Reshaping a nanobody against an Aureimonas DUF2442 protein

The starting design was a 121-residue nanobody set against a largely helical surface of a DUF2442 domain-containing protein from an unclassified Aureimonas. Every structure and outcome described here was computed, and no binding was measured. Residues are numbered sequentially along each chain, without an antibody numbering scheme.

Target sequence: MTYRIQQAHALDNHRLRIVWTDGLTGTVDFERFMRTVPIYAALHDPAVFRDVRLYEYGHSIYWMGPDGCEIDICPDVLRAEIDPDVAAWIDTMASDQNRQSAAE

Starting nanobody: QVQLVESGGGLVQAGGSLRLSCAASGFTRLVWRMEWYRQAPGKEREGVASIRLDGHGTRYADSVKGRFTISRDNAKNTVYLQMNSLKPEDTAVYYCNVEGYSRSLGLRAYWGQGTQVTVSA

A model of the two together, with the target as the first chain:
């Protein structure tokens, strides 16, 4: 599924407020992603995290990293953090990926 | 038991080509991005190429654009790095990195053990 983002704002404590084009609004906590995924380590700098940007068609958010490269995230991951139907769909999709890998 | 199996490294003369493979298995979570990183002796590990498995595209480091191509096998969780017009400065250990998501574990990154690429003058 592909969800589009209308607005994204940085909050304190490494949180994002996200408004989706279908009206869903929620807060995503980035703290644990920053501890576990190396590309997000740059987001510990509050100036970097606060400068969250939206791609032109709202297909995701990104930040500019210290090396000039865009740091982005899958919009389905963002949505799954606040939408239990999407979270369940992702778990189903992950099971299908694992089943396909085992069969081969 | 996430497994990442890198292969395809070796010794090649400048101007030559190599194709690296990274096969990902054992995930109980959505794999959405696979990346290649490299680390030359005495240098920091740097990003080389990435591909989003949700179909939203690829990215390349400026130093490899036009020479390297990342691609995906439609039938498998396997990603390739086609390296053409190799130069001695491409000499490094190349690492596969995989990002996967599940609701219970969140977003995680997994690393392979690396494969050596050596480009002789």
């Amino acid at each position: 599924m592909t969800y589009r983002i209308q607005q994204a704002h940085a909050l304190d404590n490494h949180r994002l407020r996200i408004v989706w084009t279908d009206g869903l609004t929620g807060t995503v906590d980035f703290e644990r992603f920053m501890r576990t995924v190396p590309i997000y380590a740059a987001l510990h700098d509050p100036a970097v995290f606060r400068d969250v940007r939206l791609y032109e068609y709202g297909h995701s958010i990104y930040w500019m990293g210290p090396d000039g490269c865009e740091i982005d995230i899958c919009p389905d991951v963002l949505r799954a953090e606040i939408d239990p139907d999407v979270a369940a769909w992702i778990d189903t999709m992950a099971s299908d990926q694992n089943r396909q890998s085992a069969a081969e | 038991q996430v497994q990442l199996v890198e292969s395809g490294g070796g010794l090649v003369q400048a101007g030559g080509s190599l194709r690296l493979s990274c096969a990902a298995s054992g995930f109980t979570r959505l794999v959405w991005r696979m990346e290649w990183y490299r680390q030359a002796p005495g240098k920091e590990r740097e990003g080389v190429a990435s591909i989003r498995l949700d179909g939203h595209g690829t990215r390349y480091a400026d130093s490899v654009k036009g020479r390297f191509t990342i691609s995906r096998d439609n039938a498998k969780n396997t990603v390739y790095l086609q390296m053409n017009s190799l130069k001695p400065e491409d000499t490094a250990v190349y690492y596969c990195n995989v990002e996967g998501y599940s609701r219970s574990l969140g977003l995680r990154a997994y690393w392979g053990q690396g494969t050596q690429v050596t480009v002789s003058a």

In CDR1, Leu30 lay against the target's Ile90 and Met93. The binder's Arg33 and Arg52 formed salt bridges with target Asp72, and its Arg59 paired with target Glu70. In CDR3, Tyr101 sat among the target's Val77, Ala80 and Ile90 and hydrogen-bonded to its Glu81, while binder residues 107 to 109 covered the target's Thr36, Val37 and Pro38.

The first candidate, G26S + R52Q + A109G, was predicted to weaken binding. It gave no reliable pose, leaving only the old contacts to reason from. Glutamine could not replace the charge Arg52 offered to target Asp72, and glycine lacked the methyl group that had rested on target Val37 and Pro38. Either loss may have mattered.

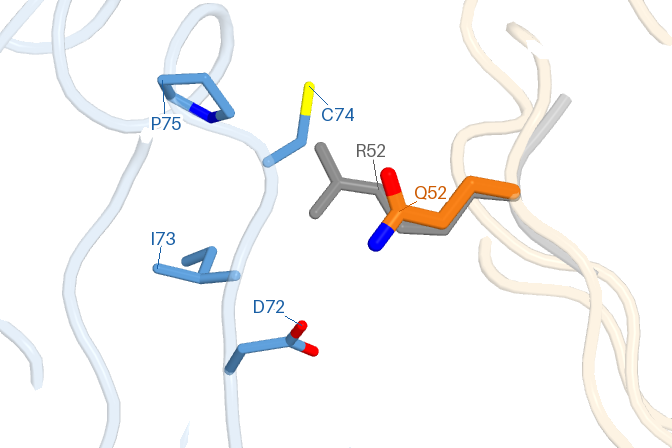
R52Q, overlaid on the earlier pose near target Asp72 and Cys74, with the old side chain gray, the new one orange and target residues blue. In every panel, a dashed line is a polar contact in that particular model; only those that persist from model to model count as bonds in the text.

For F27L + R108L, predicted affinity went up. Phe27 had only grazed target Asn98, whereas Leu27 made a backbone hydrogen bond to it, as did the binder's Arg29. Leu108 touched target Thr36 more lightly than arginine had. The gains around CDR1 suggested that this loop had settled better, although neither mutation was tested alone. Both were kept.

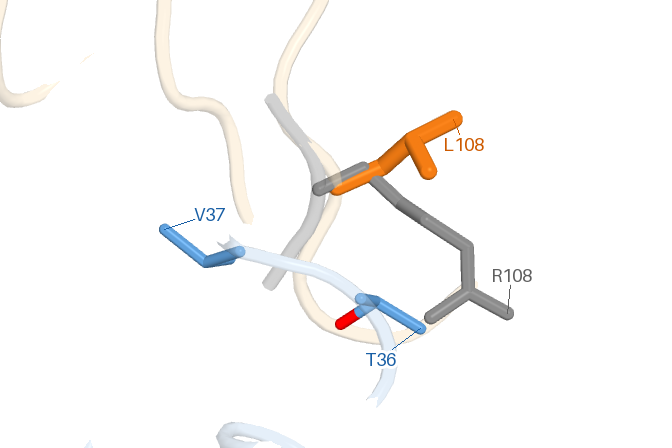
R108L beside target Thr36 and Val37.

With L107P, modelled binding improved on the best design so far. Proline kept the backbone hydrogen bond to target Thr36 and the contact with target Phe33, while trading the target's Val37 for its Arg32. Binder Ala109 gained a backbone-to-backbone hydrogen bond with Thr36. Proline restricts its own backbone and may have held CDR3 in a suitable shape. It was carried forward.

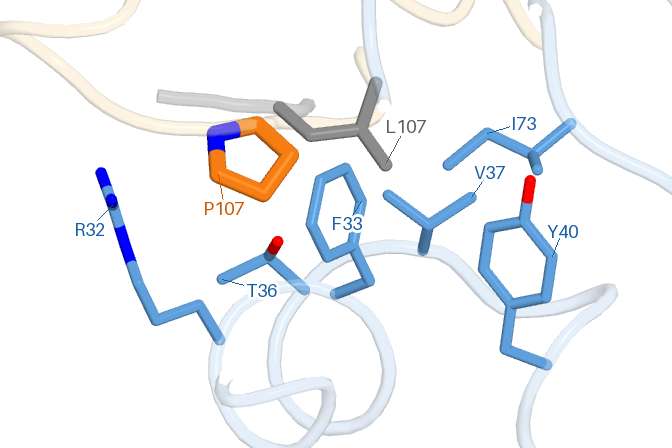
L107P among target Arg32, Phe33, Thr36 and Val37.

P107V was expected to lower affinity sharply. Valine returned to target Val37, much like the original leucine, but backbone hydrogen bonds from binder Arg103 to target Arg32 and from binder Ala109 to target Thr36 disappeared. Loop shape seemed to count for more here than hydrophobicity, and proline stayed.

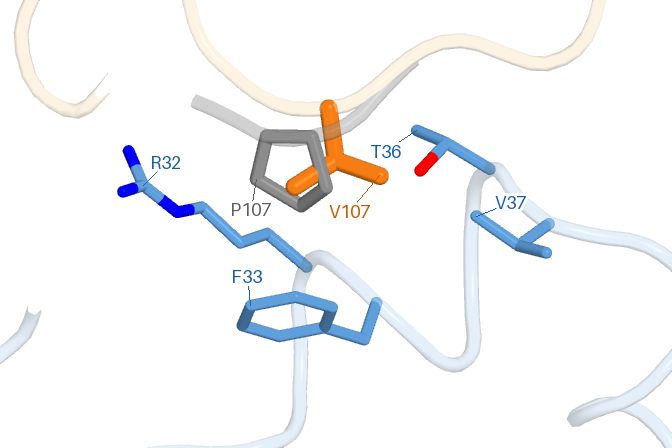
P107V beside target Arg32, Phe33, Thr36 and Val37.

L30Q + E99S + S102L greatly weakened predicted binding and was discarded. No dependable pose emerged. Glutamine put a polar amide where leucine had met the target's nonpolar Ile90, Met93 and Ala94, and serine shortened a side chain that had reached target Val37. Both were plausible costs, inseparable from that of S102L.

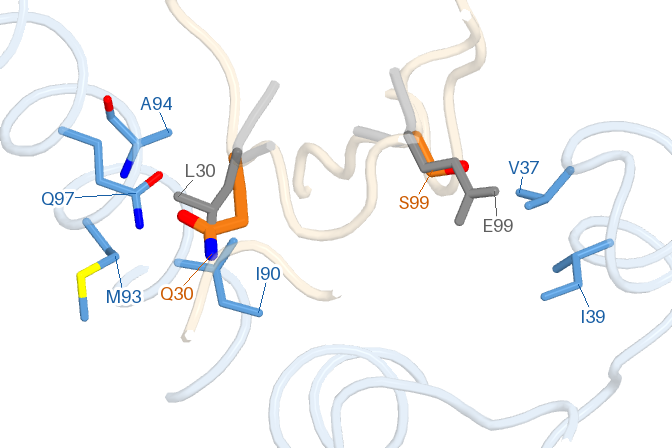
L30Q and E99S with target Val37, Ile90, Met93 and Ala94.

For R29K + G106V, computed affinity fell steeply, and the binder could not be placed with confidence. Both original residues had only brushed the target, so their contacts did not explain the result. Glycine may have allowed a turn that valine resisted. Neither mutation was kept.

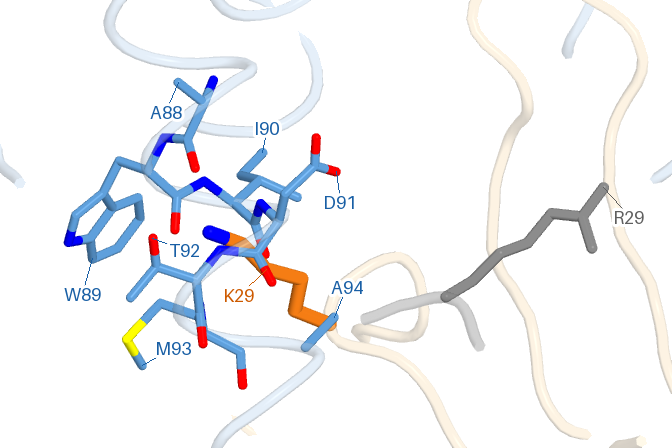
R29K, overlaid on the earlier pose, with target residues Ala88 to Ala94.

With L53I + Y101F + L108I, modelled binding deteriorated greatly against the best design so far, which stood. Phe101 retained tyrosine's packing but lacked the hydroxyl that had bonded to target Glu81. Ile108 drew away from target Thr36, while position 53 remained marginal. The missing hydrogen bond was a likely contributor, though it was not isolated.

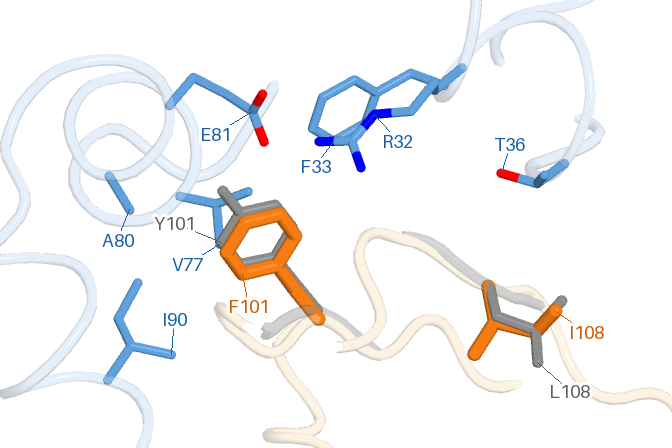
Y101F and L108I with target Thr36, Val77, Glu81 and Ile90.

L30F was expected to raise affinity. Phenylalanine preserved the contacts with target Ile90, Met93 and Ala94 and also reached target Val77, suggesting that the larger ring filled this hydrophobic patch more completely. Elsewhere, binder Tyr37 gained a hydrogen bond to the backbone of target Ile39. Phe30 joined the best design so far.

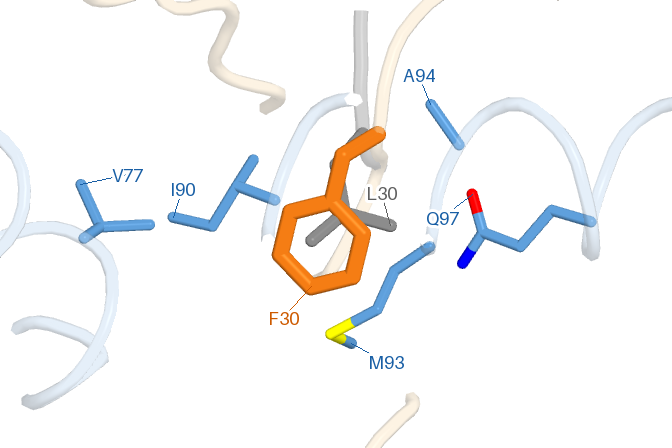
L30F against target Val77, Ile90, Met93 and Ala94.

L27F + Y101W was predicted to weaken binding and was set aside. Tryptophan kept a hydrogen bond to target Glu81 and added contact with target Ala87, and position 27 kept its backbone bond. However, hydrogen bonds from binder Thr28 to target Asn98 and from binder Glu99 to target Tyr40 were lost, perhaps outweighing the extra packing.

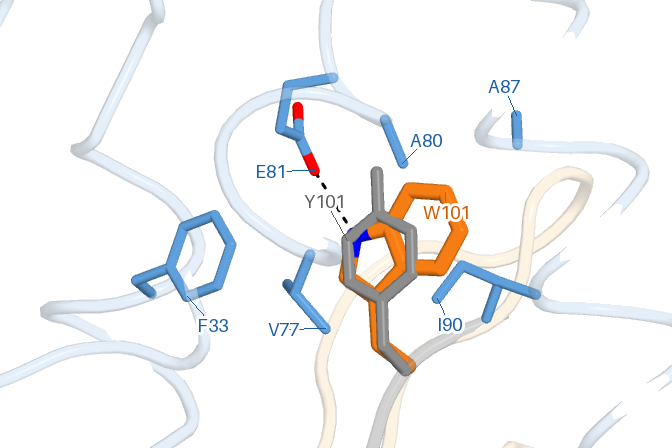
Y101W among target Phe33, Val77, Glu81 and Ala87.

For Y101W alone, predicted affinity dropped sharply, with no trustworthy pose. Tyrosine had fitted among the target's Phe33, Val77, Ala80 and Ile90 while bonding to its Glu81. The bulkier indole was apparently hard to accommodate in this version of the binder, and tyrosine stayed.

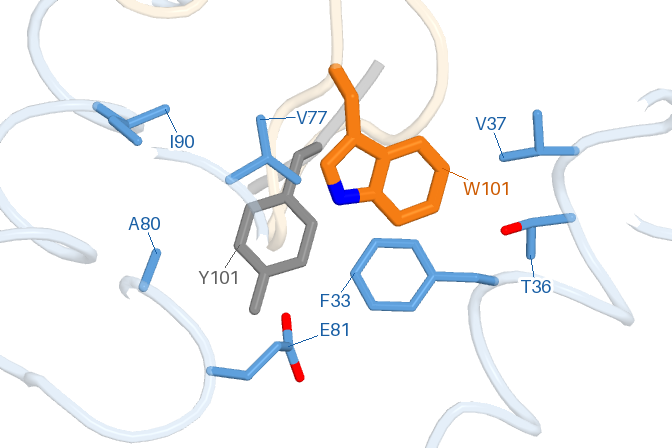
Y101W with target Phe33, Val77, Glu81 and Ile90.

With L108Y, modelled binding was poorer than in the best design so far. Tyrosine rested on target Thr36, which leucine had only skimmed, and its neighbours regained backbone bonds to that residue. Yet binder Arg103 lost its salt bridge to target Asp91, and binder Asn97 left target Pro38. Tightening one part of CDR3 may have loosened others, and leucine was retained.

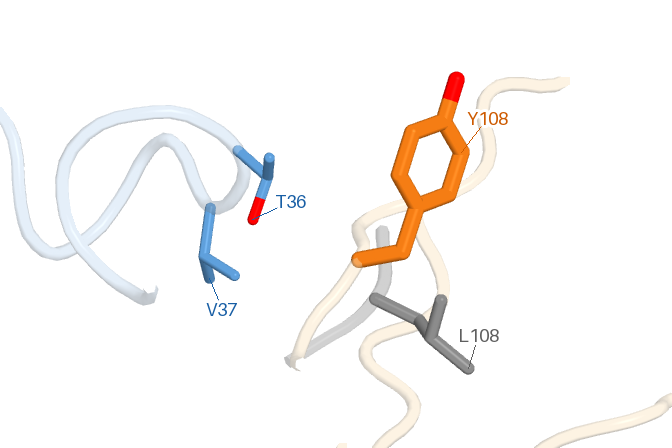
L108Y beside target Thr36 and Val37.

L27R + Y101F + P107E was expected to lower affinity greatly and was dropped. Without a credible pose the cause remained uncertain, but the candidate removed both the hydroxyl that bonded to target Glu81 and the proline lying against target Arg32, Phe33 and Thr36.

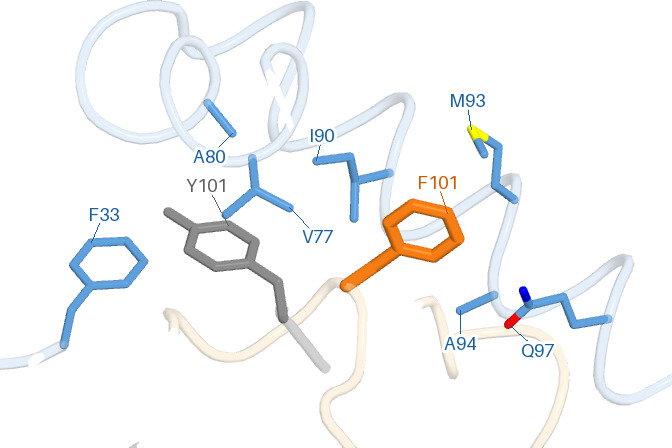
Y101F, overlaid on the earlier pose, near target Phe33, Val77, Ala80 and Ile90.

R52A greatly weakened predicted binding. Alanine gave up the salt bridge to target Asp72 and made no lasting contact in its place. The binder's Arg33 also lost its hydrogen bonds to target Tyr40 and the Asp72 backbone. This single mutation suggested that Arg52 both supplied a complementary charge and steadied the surrounding polar network. The arginine stayed.

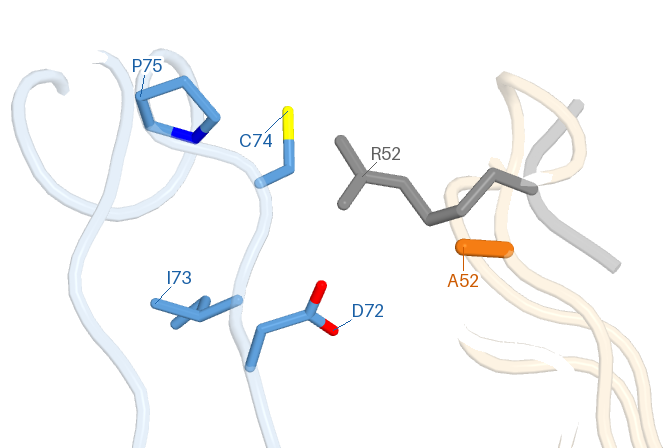
R52A near target Asp72, Ile73, Cys74 and Pro75.

For E99I + G106D, computed affinity went far down. Asp106 formed a new salt bridge with target Arg32, but Ile99 lost glutamate's packing on target Val37 and its hydrogen bond to target Tyr40. The binder shifted, and its Arg33 lost hydrogen bonds too. The new charge pair evidently could not compensate, and both mutations were rejected.

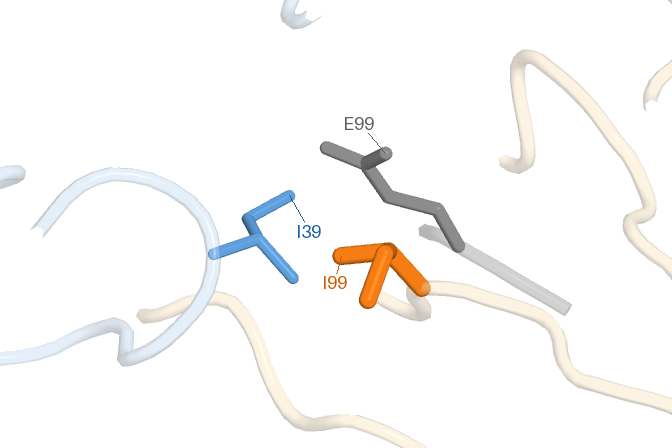
E99I near target Ile39, with the old binder overlaid on the new pose.

With V31I + N97L + Y101W, modelled binding improved on the best design so far, and all three mutations were kept. Ile31 preserved the backbone bond to target Gln97. Leu97 replaced a polar amide with a hydrocarbon against target Pro38, plausibly a better match for that nonpolar ring. Trp101 reached target Ala87 and still bonded to target Glu81, as an indole NH can. Since tryptophan alone had fared badly, one or both companions probably made it acceptable, although the contacts did not show how.

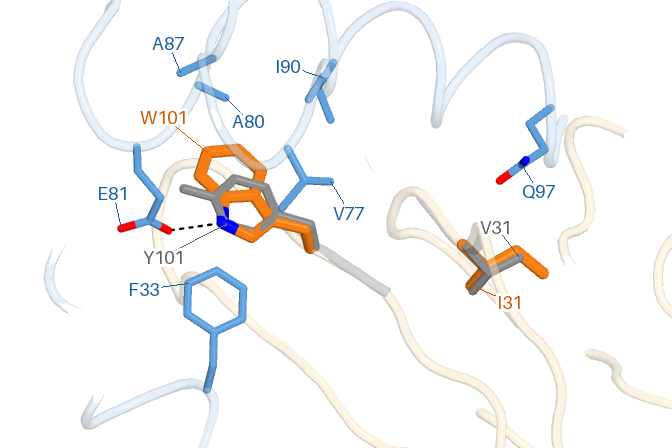
Y101W and V31I with target Val77, Glu81, Ala87 and Gln97.

R103N was expected to leave affinity roughly intact. Asparagine retained the contact with target Ala87 and the backbone hydrogen bond to target Asp91, but gave up the salt bridge. That charge pair therefore seemed dispensable here, unlike the one made by binder Arg52. The mutation was not adopted.

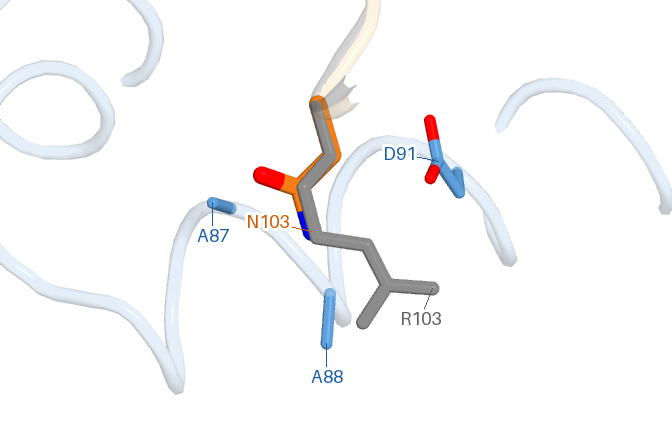
R103N beside target Ala87, Ala88 and Asp91.

S102G + L105D left predicted binding essentially unchanged. Both original residues had been at the fringe of the interface. Gly102 made no persistent contact, and Asp105 gained a backbone hydrogen bond to target Arg32, without evident net benefit. The best design so far stood.

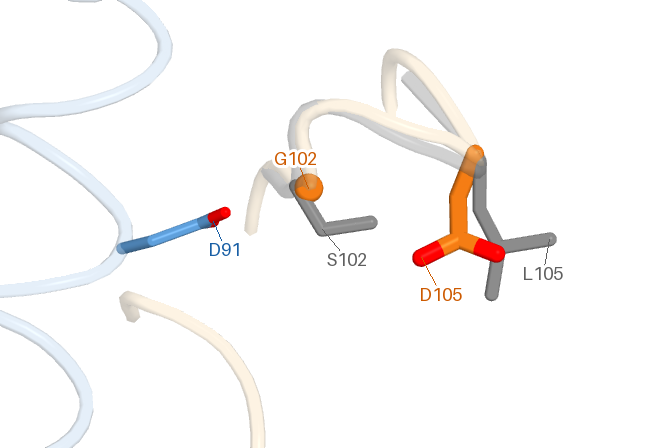
L105D and S102G with target Asp91.

For F30V + P107W + L108T, predicted affinity fell heavily. Val30 still touched target Ile90 and picked up target Cys74, but lost the target's Val77, Met93 and Ala94. Trp107 left target Arg32 and Thr36 for Val77, while position 108 remained peripheral. The binder shifted and lost CDR1 backbone bonds to target Gln97 and Asn98. Shrinking one anchor while enlarging another may have unseated it, and the candidate was discarded.

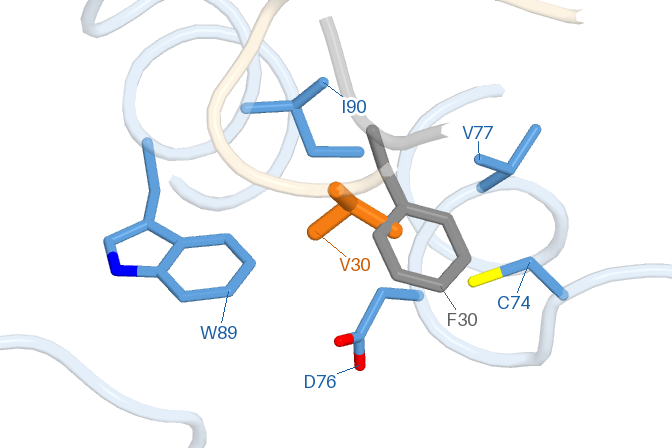
F30V near target Cys74, Val77 and Ile90, with the old binder overlaid on the new pose.

With E99I + W101Y, modelled binding deteriorated relative to the best design so far. Tyrosine kept the bond to target Glu81 but lost contact with target Ala87 and Ile90. Ile99 touched target Val37 but could not hydrogen-bond to target Tyr40, and binder Arg33 lost the same hydrogen bonds as in the earlier E99I candidate. Either mutation could have contributed, and neither was kept.

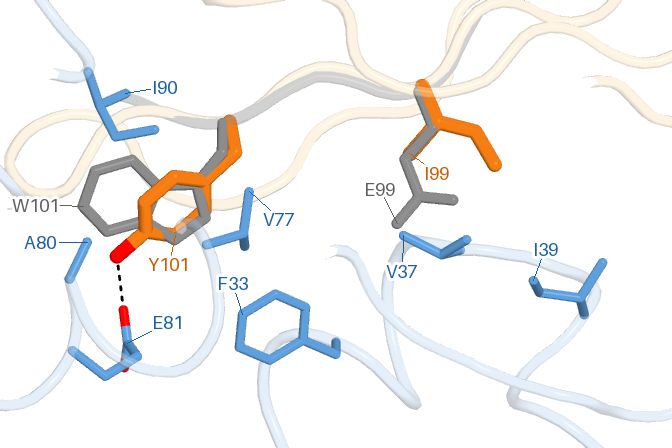
W101Y and E99I with target Val37, Val77, Glu81 and Ile90.

The best design overall thus carried F27L + L30F + V31I + N97L + Y101W + L107P + R108L. It was predicted to bind far better than the starting nanobody, with a confidently modelled interface.

Final nanobody: QVQLVESGGGLVQAGGSLRLSCAASGLTRFIWRMEWYRQAPGKEREGVASIRLDGHGTRYADSVKGRFTISRDNAKNTVYLQMNSLKPEDTAVYYCLVEGWSRSLGPLAYWGQGTQVTVSA

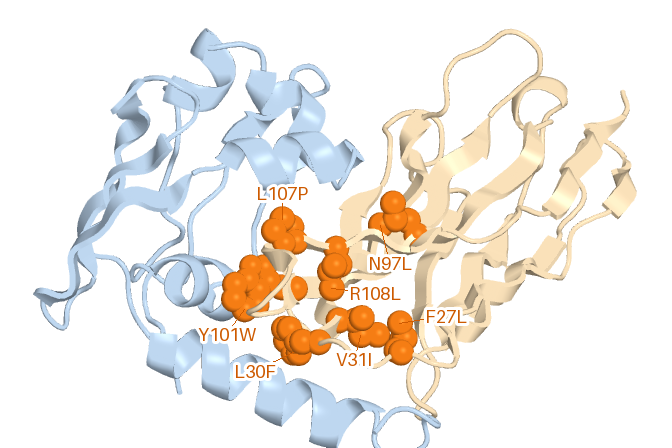
The final complex, with the target pale blue, the binder pale orange and side chains that differ from the start as orange spheres.

The predictions favored a binder that covered the target's hydrophobic surface around Val77 and Ile90 with aromatic side chains: phenylalanine at binder position 30 and, at 101, a ring able to donate a hydrogen bond to target Glu81. Tyrosine served there, while tryptophan was favored only alongside the binder's Ile31 and Leu97. They also favored arginines at binder positions 33, 52 and 59 facing target Asp72 and Glu70, though only Arg52 was tested, and glutamate at 99 bonding to target Tyr40. Proline suited binder position 107 beside target Phe33 and Thr36, and backbone bonds tied CDR1 to target Gln97 and Asn98.

Binder positions 102, 103 and 105 accepted some changes at little predicted cost. The changes to avoid were removing the binder's Arg52 charge, replacing its Pro107 or placing tyrosine at 108. On the weaker evidence of combined mutations, the predictions also disfavored a small or polar residue at 30, phenylalanine at 101, and the loss of binder Glu99 or Gly106.